The target is an SH3 domain-containing protein from Photobacterium ganghwense. Its binding site spans strands and loops, mixing aromatic side chains with acidic and other polar ones.

Target sequence: MKLYKVTRQHRSEYPHPIHFAKGATLFVGEEYQGQEEWHNWFYCRTEDGAAGWVPEQIFKRITNDTAIALKSYTARELNVDEGDTLYGSTRMNGWIWCEFPNCSNKVETSGWVPIDNLTDACTLTQC

The starting design, a 78-residue minibinder: MLSAEEVVKIAKEQPYYSNDYYKEFVDILLKMVEKGNSTEEVLKEAEKIAKKRSGQPYMNETNAIRKVKEKIKKEENQ

Predicted complex (target, then binder):
């Protein structure tokens, strides 16, 4: 777990992010083909009809169009403001799973944040 | 060459169209078409919107723009 400073605000625009448990069946669609560093994301659906982008390492394909979740996953994103301090842990395909260090007045306290919106919270405050 | 109306049609056909934020993106482009903006102007605004968003809306919009550009290129090679 590492400390980060937010350099640019991020807002989730997905009120219903895809989520599923380990072992869930996924229907795997197209691969994301943007020019960004966000490689290896696939547009997936769950059996309940939720849909969203999922990192390839989260699932194992059974057929070209179906897969089994290797891990529980949520696409929930964290709303952050410039200057916020966050703990970050797992990195996946251009995003970091973050959480606020203390209880805040935020609705959500953990979720994905783009790496590009963050910088290492270095010890420059000591110089 | 695709018309500006065809750009909006392709965007509506994407699997992301059930997402409210993606719908808002499409609605912005549609309003540009209704005001008489060209295909090039619509695509420039679409790229601007896609780059300002992060997370899932960025991926949906970016992938939709890619599909439009691929269709334009295919028609230019005929």

All structures and binding outcomes here are computed, not measured. Every mutation is in the binder, and each variant is compared with the reference, the best design so far.

## Variant 1

Binder Y16 hydrogen-bonds to target E30 and rests against target Y43 and W53, while binder R53 forms a salt bridge with target E13. True or false: Y to F at position 16 with R to M at position 53 loosens predicted binding.

Prediction: True, it binds less tightly, and no reliable pose emerges. Both mutations remove a polar group, but their effects cannot be separated.

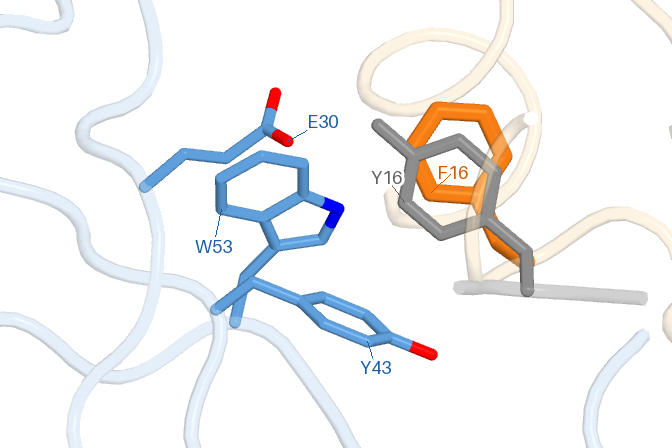
Y to F at position 16 beside target E30, Y43 and W53, with the old side chain gray, the new one orange and target residues blue. Only one of the repeated predictions is pictured each time, with dashes for its possible hydrogen bonds; the description keeps to bonds found in a majority of the models.

## Variant 2

Does R to L at position 53, replacing the loop arginine that pairs with target E13, raise predicted binding?

Prediction: It doesn't; binding is flat. Leucine makes no lasting target contact, and binder P57 picks up target W38. The salt bridge appears dispensable.

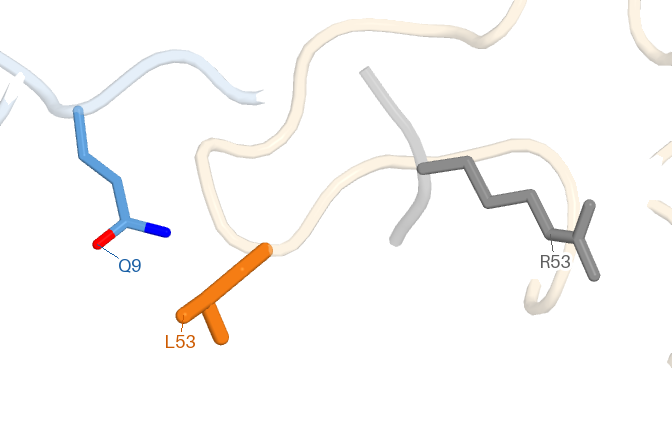
R to L at position 53, overlaid near target Q9.

## Variant 3

Any binding penalty from R to E at position 53, which reverses the charge of target E13's partner?

Prediction: None, and no bonus either. The glutamate has no steady target contact, which may explain the tolerance. Binder P57 meets target W38, binder N60 hydrogen-bonds to target E13, and binder E61 comes close to that same acid.

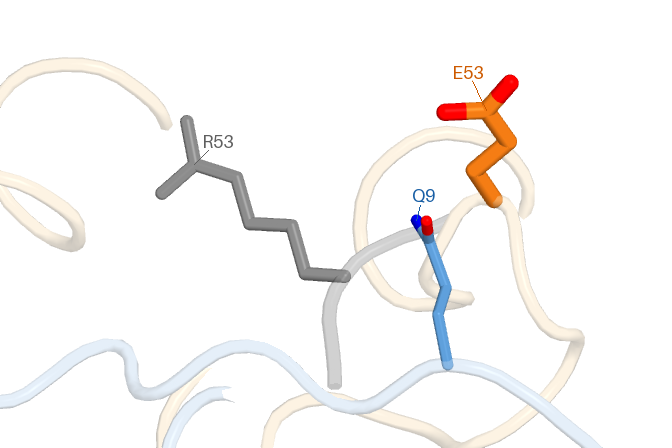
R to E at position 53, overlaid near target Q9.

## Variant 4

Binder N63, in helix 4, lies against target Y32 and hydrogen-bonds to target E30 and the Q33 backbone. True or false: N to D at position 63 weakens predicted binding.

Prediction: True, and the pose becomes uncertain. Aspartate probably suffers because it lacks a hydrogen-bond donor and brings negative charge toward target E30.

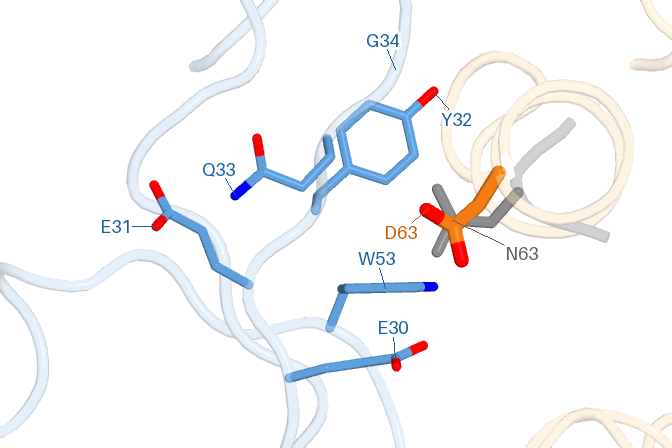
N to D at position 63 among target E30, Y32, Q33 and W53.

## Variant 5

In helix 4, binder Q56 contacts target Y14 and W53, with hydrogen bonds to the W53 backbone and E77. Binder M59 nestles among target Y32, W38, W41 and W53. Say whether Q to D at position 56 with M to W at position 59 raises predicted binding.

Prediction: It doesn't; it lowers it sharply, leaving no dependable pose. Aspartate may be too short and acidic, tryptophan too bulky, or both.

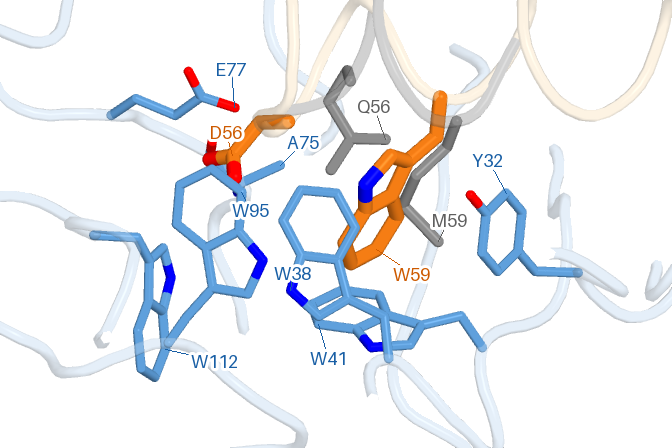
M to W at position 59 and Q to D at position 56, overlaid near target Y32, W38, W41 and E77.

## Variant 6

Binder Y16 bonds to target E30, R53 pairs with target E13, S54 hydrogen-bonds to target H10, and R66 leans on target Q33. Any penalty from combining Y to F at position 16, R to Q at 53, S to A at 54 and R to H at 66?

Prediction: Yes, a large one, with no trustworthy pose. Position 53 has tolerated other substitutions, so the cause more likely lies among the remaining mutations.

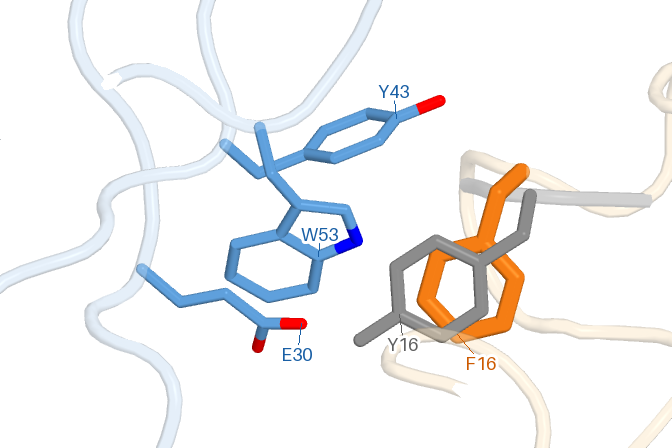
Y to F at position 16, overlaid beside target E30, Y43 and W53.

## Variant 7

On helix 4, binder Y58 touches target W38, and binder K67 forms a salt bridge with target E30. True or false: Y to L at position 58 with K to N at position 67 loosens predicted binding.

Prediction: True, and the binder's placement is unclear. Losing either the aromatic ring or the charge pair could be responsible.

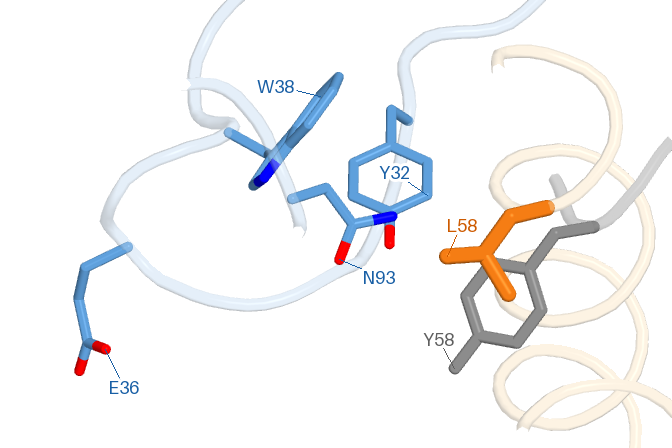
Y to L at position 58 near target Y32 and W38.

## Variant 8

Binder N19 grazes target E13 and Y14, R53 and K67 hold their salt bridges, and Q56 sits against target Y14 and W53. Does predicted binding rise with N to Y at position 19, R to A at 53, Q to R at 56 and K to N at 67?

Prediction: It doesn't; it falls steeply, and no convincing pose is found. Arginine may fit poorly in glutamine's place, though no mutation is tested alone.

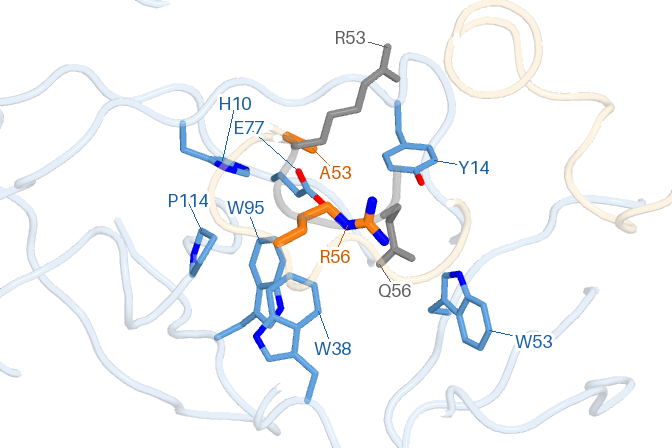
Q to R at position 56 and R to A at position 53, overlaid near target H10, Y14, W53 and E77.

## Variant 9

Binder P15, in a loop, rests on target Y43, and binder Q56 hydrogen-bonds to the target W53 backbone. Any penalty from P to E at position 15 with Q to E at position 56?

Prediction: Yes, a heavy one, without a reliable pose. Glutamate has glutamine's shape but no donor group, and both mutations add negative charge near an acidic site. Either could contribute.

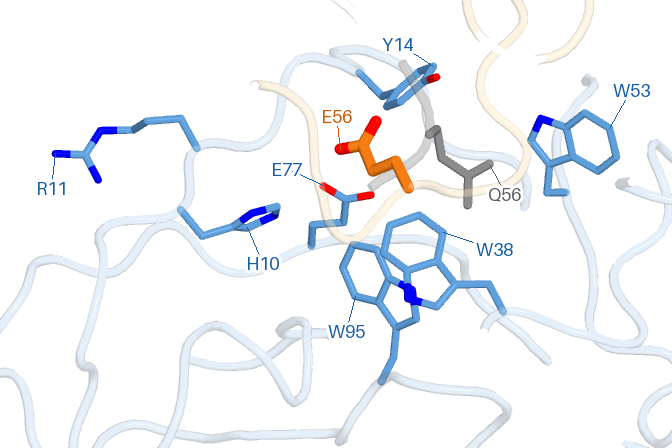
Q to E at position 56, overlaid near target Y14, W53 and E77.

## Variant 10

Binder Y21, in helix 2, touches target E13 and P15. Binder R53 pairs with target E13, N63 contacts target E30, Y32 and Q33, and R66 also meets target Q33. True or false: Y to K at position 21, R to K at 53, N to H at 63 and R to S at 66 together weaken predicted binding.

Prediction: False; it binds more tightly and becomes the reference. The pose shifts. Binder H63 keeps asparagine's hydrogen bonds and adds packing against target Q33 and W53. Binder S66 bonds to the target Q33 backbone, K21 pairs with target E13, and K53 has no steady partner. Binder Y16 loses its bond to target E30. Histidine plausibly suits this spot as a donor with a ring, but the credit belongs to the set.

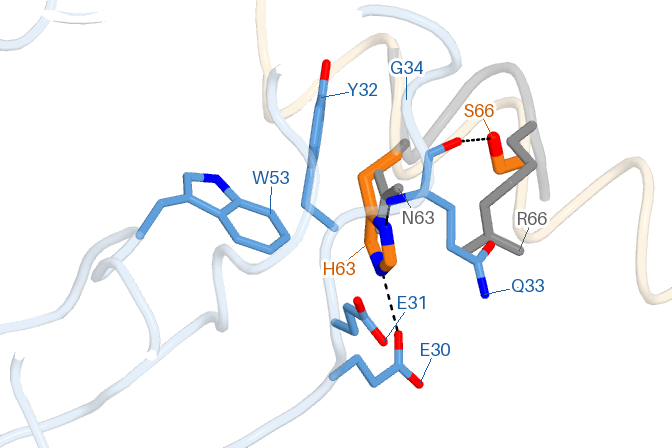
N to H at position 63 and R to S at position 66 beside target E30, Y32, Q33 and W53.

## Variant 11

Binder Q14, in a loop, has no steady target contact, and binder P57, in helix 4, now touches target W38. Say whether Q to M at position 14 with P to L at position 57 raises predicted binding.

Prediction: It does, by a wide margin, and both mutations carry forward. The pose shifts again: binder L57 lies against target E13 and Y14, and binder Q56 regains its original hold on target Y14 and W53. Binder M14 stays off the target, so leucine's nonpolar packing is the likelier cause, though it is not isolated.

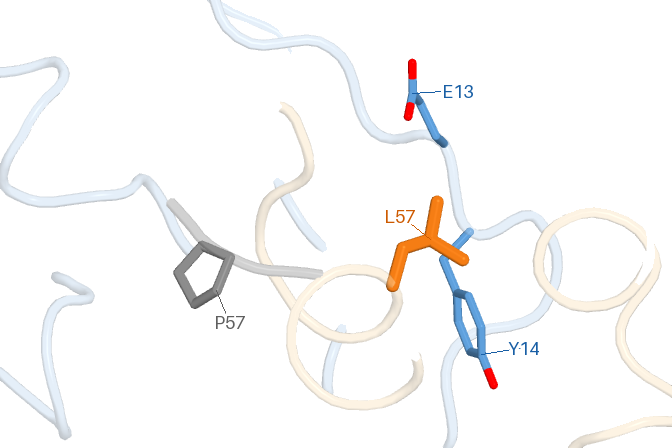
P to L at position 57, overlaid beside target E13 and Y14.

## Variant 12

Binder Y16 rests on target Y43 and W53, K53 brushes target E13, M59 contacts target Y32, W41 and W53, and S66 bonds to target Q33. Any penalty from Y to R at position 16, K to E at 53, M to L at 59 and S to T at 66?

Prediction: Yes, a large one. Binder R16 gains a salt bridge with target E30, but binder K67 loses its own, and binder P15 lets go of target Y43 and R45. Binder E53 sits near the like-charged target E13, while L59 and T66 keep their predecessors' contacts. The new charge pair may come at the expense of existing contacts.

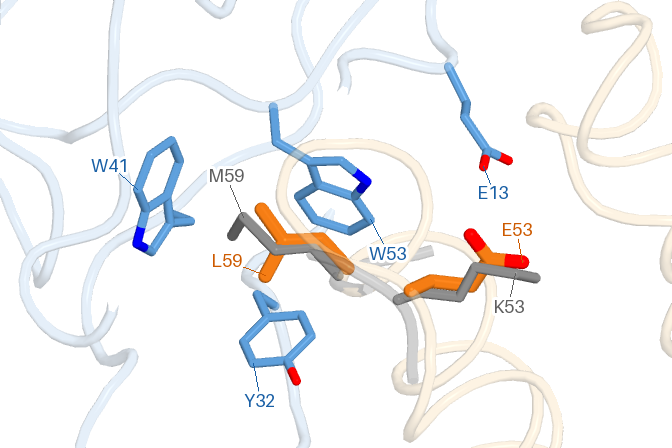
M to L at position 59 and K to E at position 53 near target E13, Y32, W41 and W53.

## Variant 13

Binder E61, in helix 4, makes no lasting target contact. True or false: E to N at position 61 loosens predicted binding.

Prediction: False; it binds more tightly and becomes the reference. Asparagine also stays off the target, so direct contacts don't explain the gain. Binder K53 now pairs with target E13, and binder N19 leaves target Y14. Removing a negative charge may ease repulsion from the acidic site.

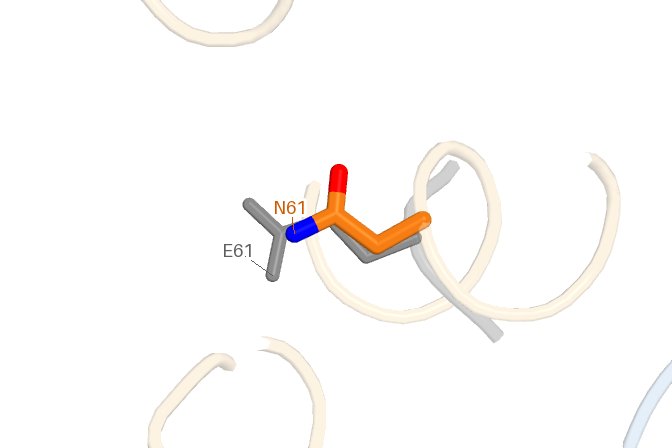
E to N at position 61, with no target residue close enough to draw.

## Variant 14

Binder K53 pairs with target E13, L57 covers target E13 and Y14, Y58 skims target Y32 and Q35, and S66 bonds to target Q33. Does predicted binding rise with K to R at position 53, L to K at 57, Y to K at 58 and S to D at 66?

Prediction: It doesn't; it drops sharply. Binder K57 trades leucine's packing for a salt bridge with target E13, and R53 and K58 find no steady partner. Binder D66 scarcely reaches target Q33, and binder H63 loses that residue too. Lost contacts at both ends of this stretch of helix may outweigh the new charge pairing.

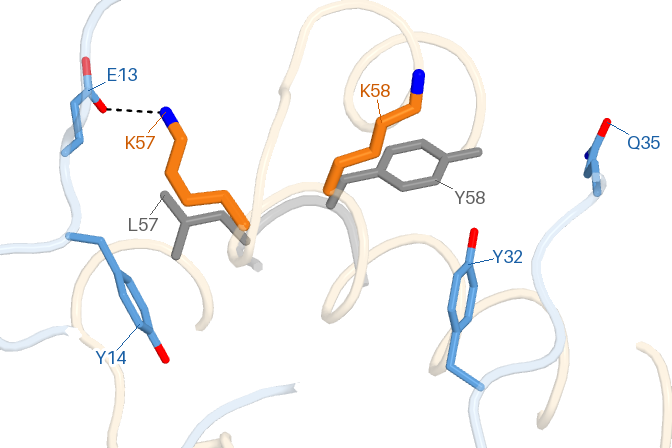
Y to K at position 58 and L to K at position 57 near target E13, Y14, Y32 and Q35.

## Variant 15

Binder M59 sits among target Y32, W38, W41 and W53. Any penalty from M to I at position 59?

Prediction: None, and no bonus either, so methionine stays. Isoleucine touches the same rings, suggesting that a nonpolar side chain of similar size can serve.

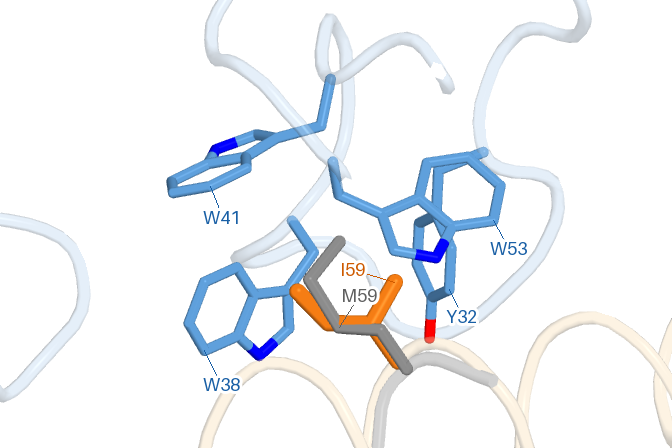
M to I at position 59 among target Y32, W38, W41 and W53.

## Variant 16

Binder L57 lies against target E13 and Y14. True or false: L to E at position 57 weakens predicted binding.

Prediction: True, it binds less tightly. Glutamate gives up that packing and places a negative charge near target E13, and both effects probably hurt. New contacts from binder N19 to target Y14 and binder K21 to target E13 apparently do not compensate.

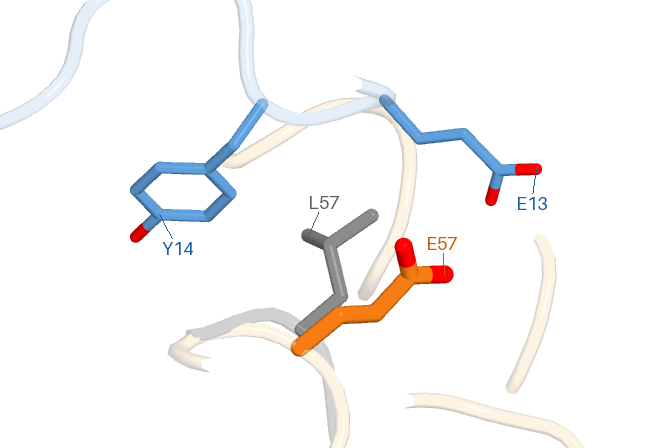
L to E at position 57 beside target E13 and Y14.

## What the target wants

The best design is variant 13, which also carries the mutations of variants 10 and 11. It is predicted to bind far better than the start, with a confidently modelled interface.

Final sequence: MLSAEEVVKIAKEMPYYSNDKYKEFVDILLKMVEKGNSTEEVLKEAEKIAKKKSGQLYMNNTHAISKVKEKIKKEENQ

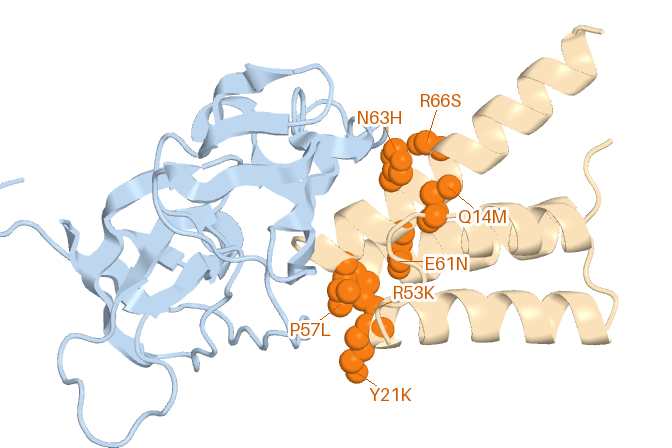
The final complex, with the target pale blue, the binder pale orange and side chains that differ from the start as orange spheres.

Binder helix 4 carries most of the interface. The predictions favor glutamine at 56 against target Y14 and W53, leucine at 57 over target E13 and Y14, and methionine or isoleucine at 59 in the aromatic pocket. Binder N60 and T62 add hydrogen bonds to target W53 and Y32. Further along, the best design uses histidine at 63 and serine at 66 to bond to the target Q33 backbone, while histidine and the lysine at 67 both engage target E30. In the loop, binder P15 and Y16 cover target Y43. Several of these preferences rest only on combined mutations.

The predictions tolerate varied side chains at binder position 53 and prefer neutral asparagine to glutamate at 61. They disfavor acids at 57 and 63, and probably any charge at 56. They also caution against giving up established packing for a new salt bridge.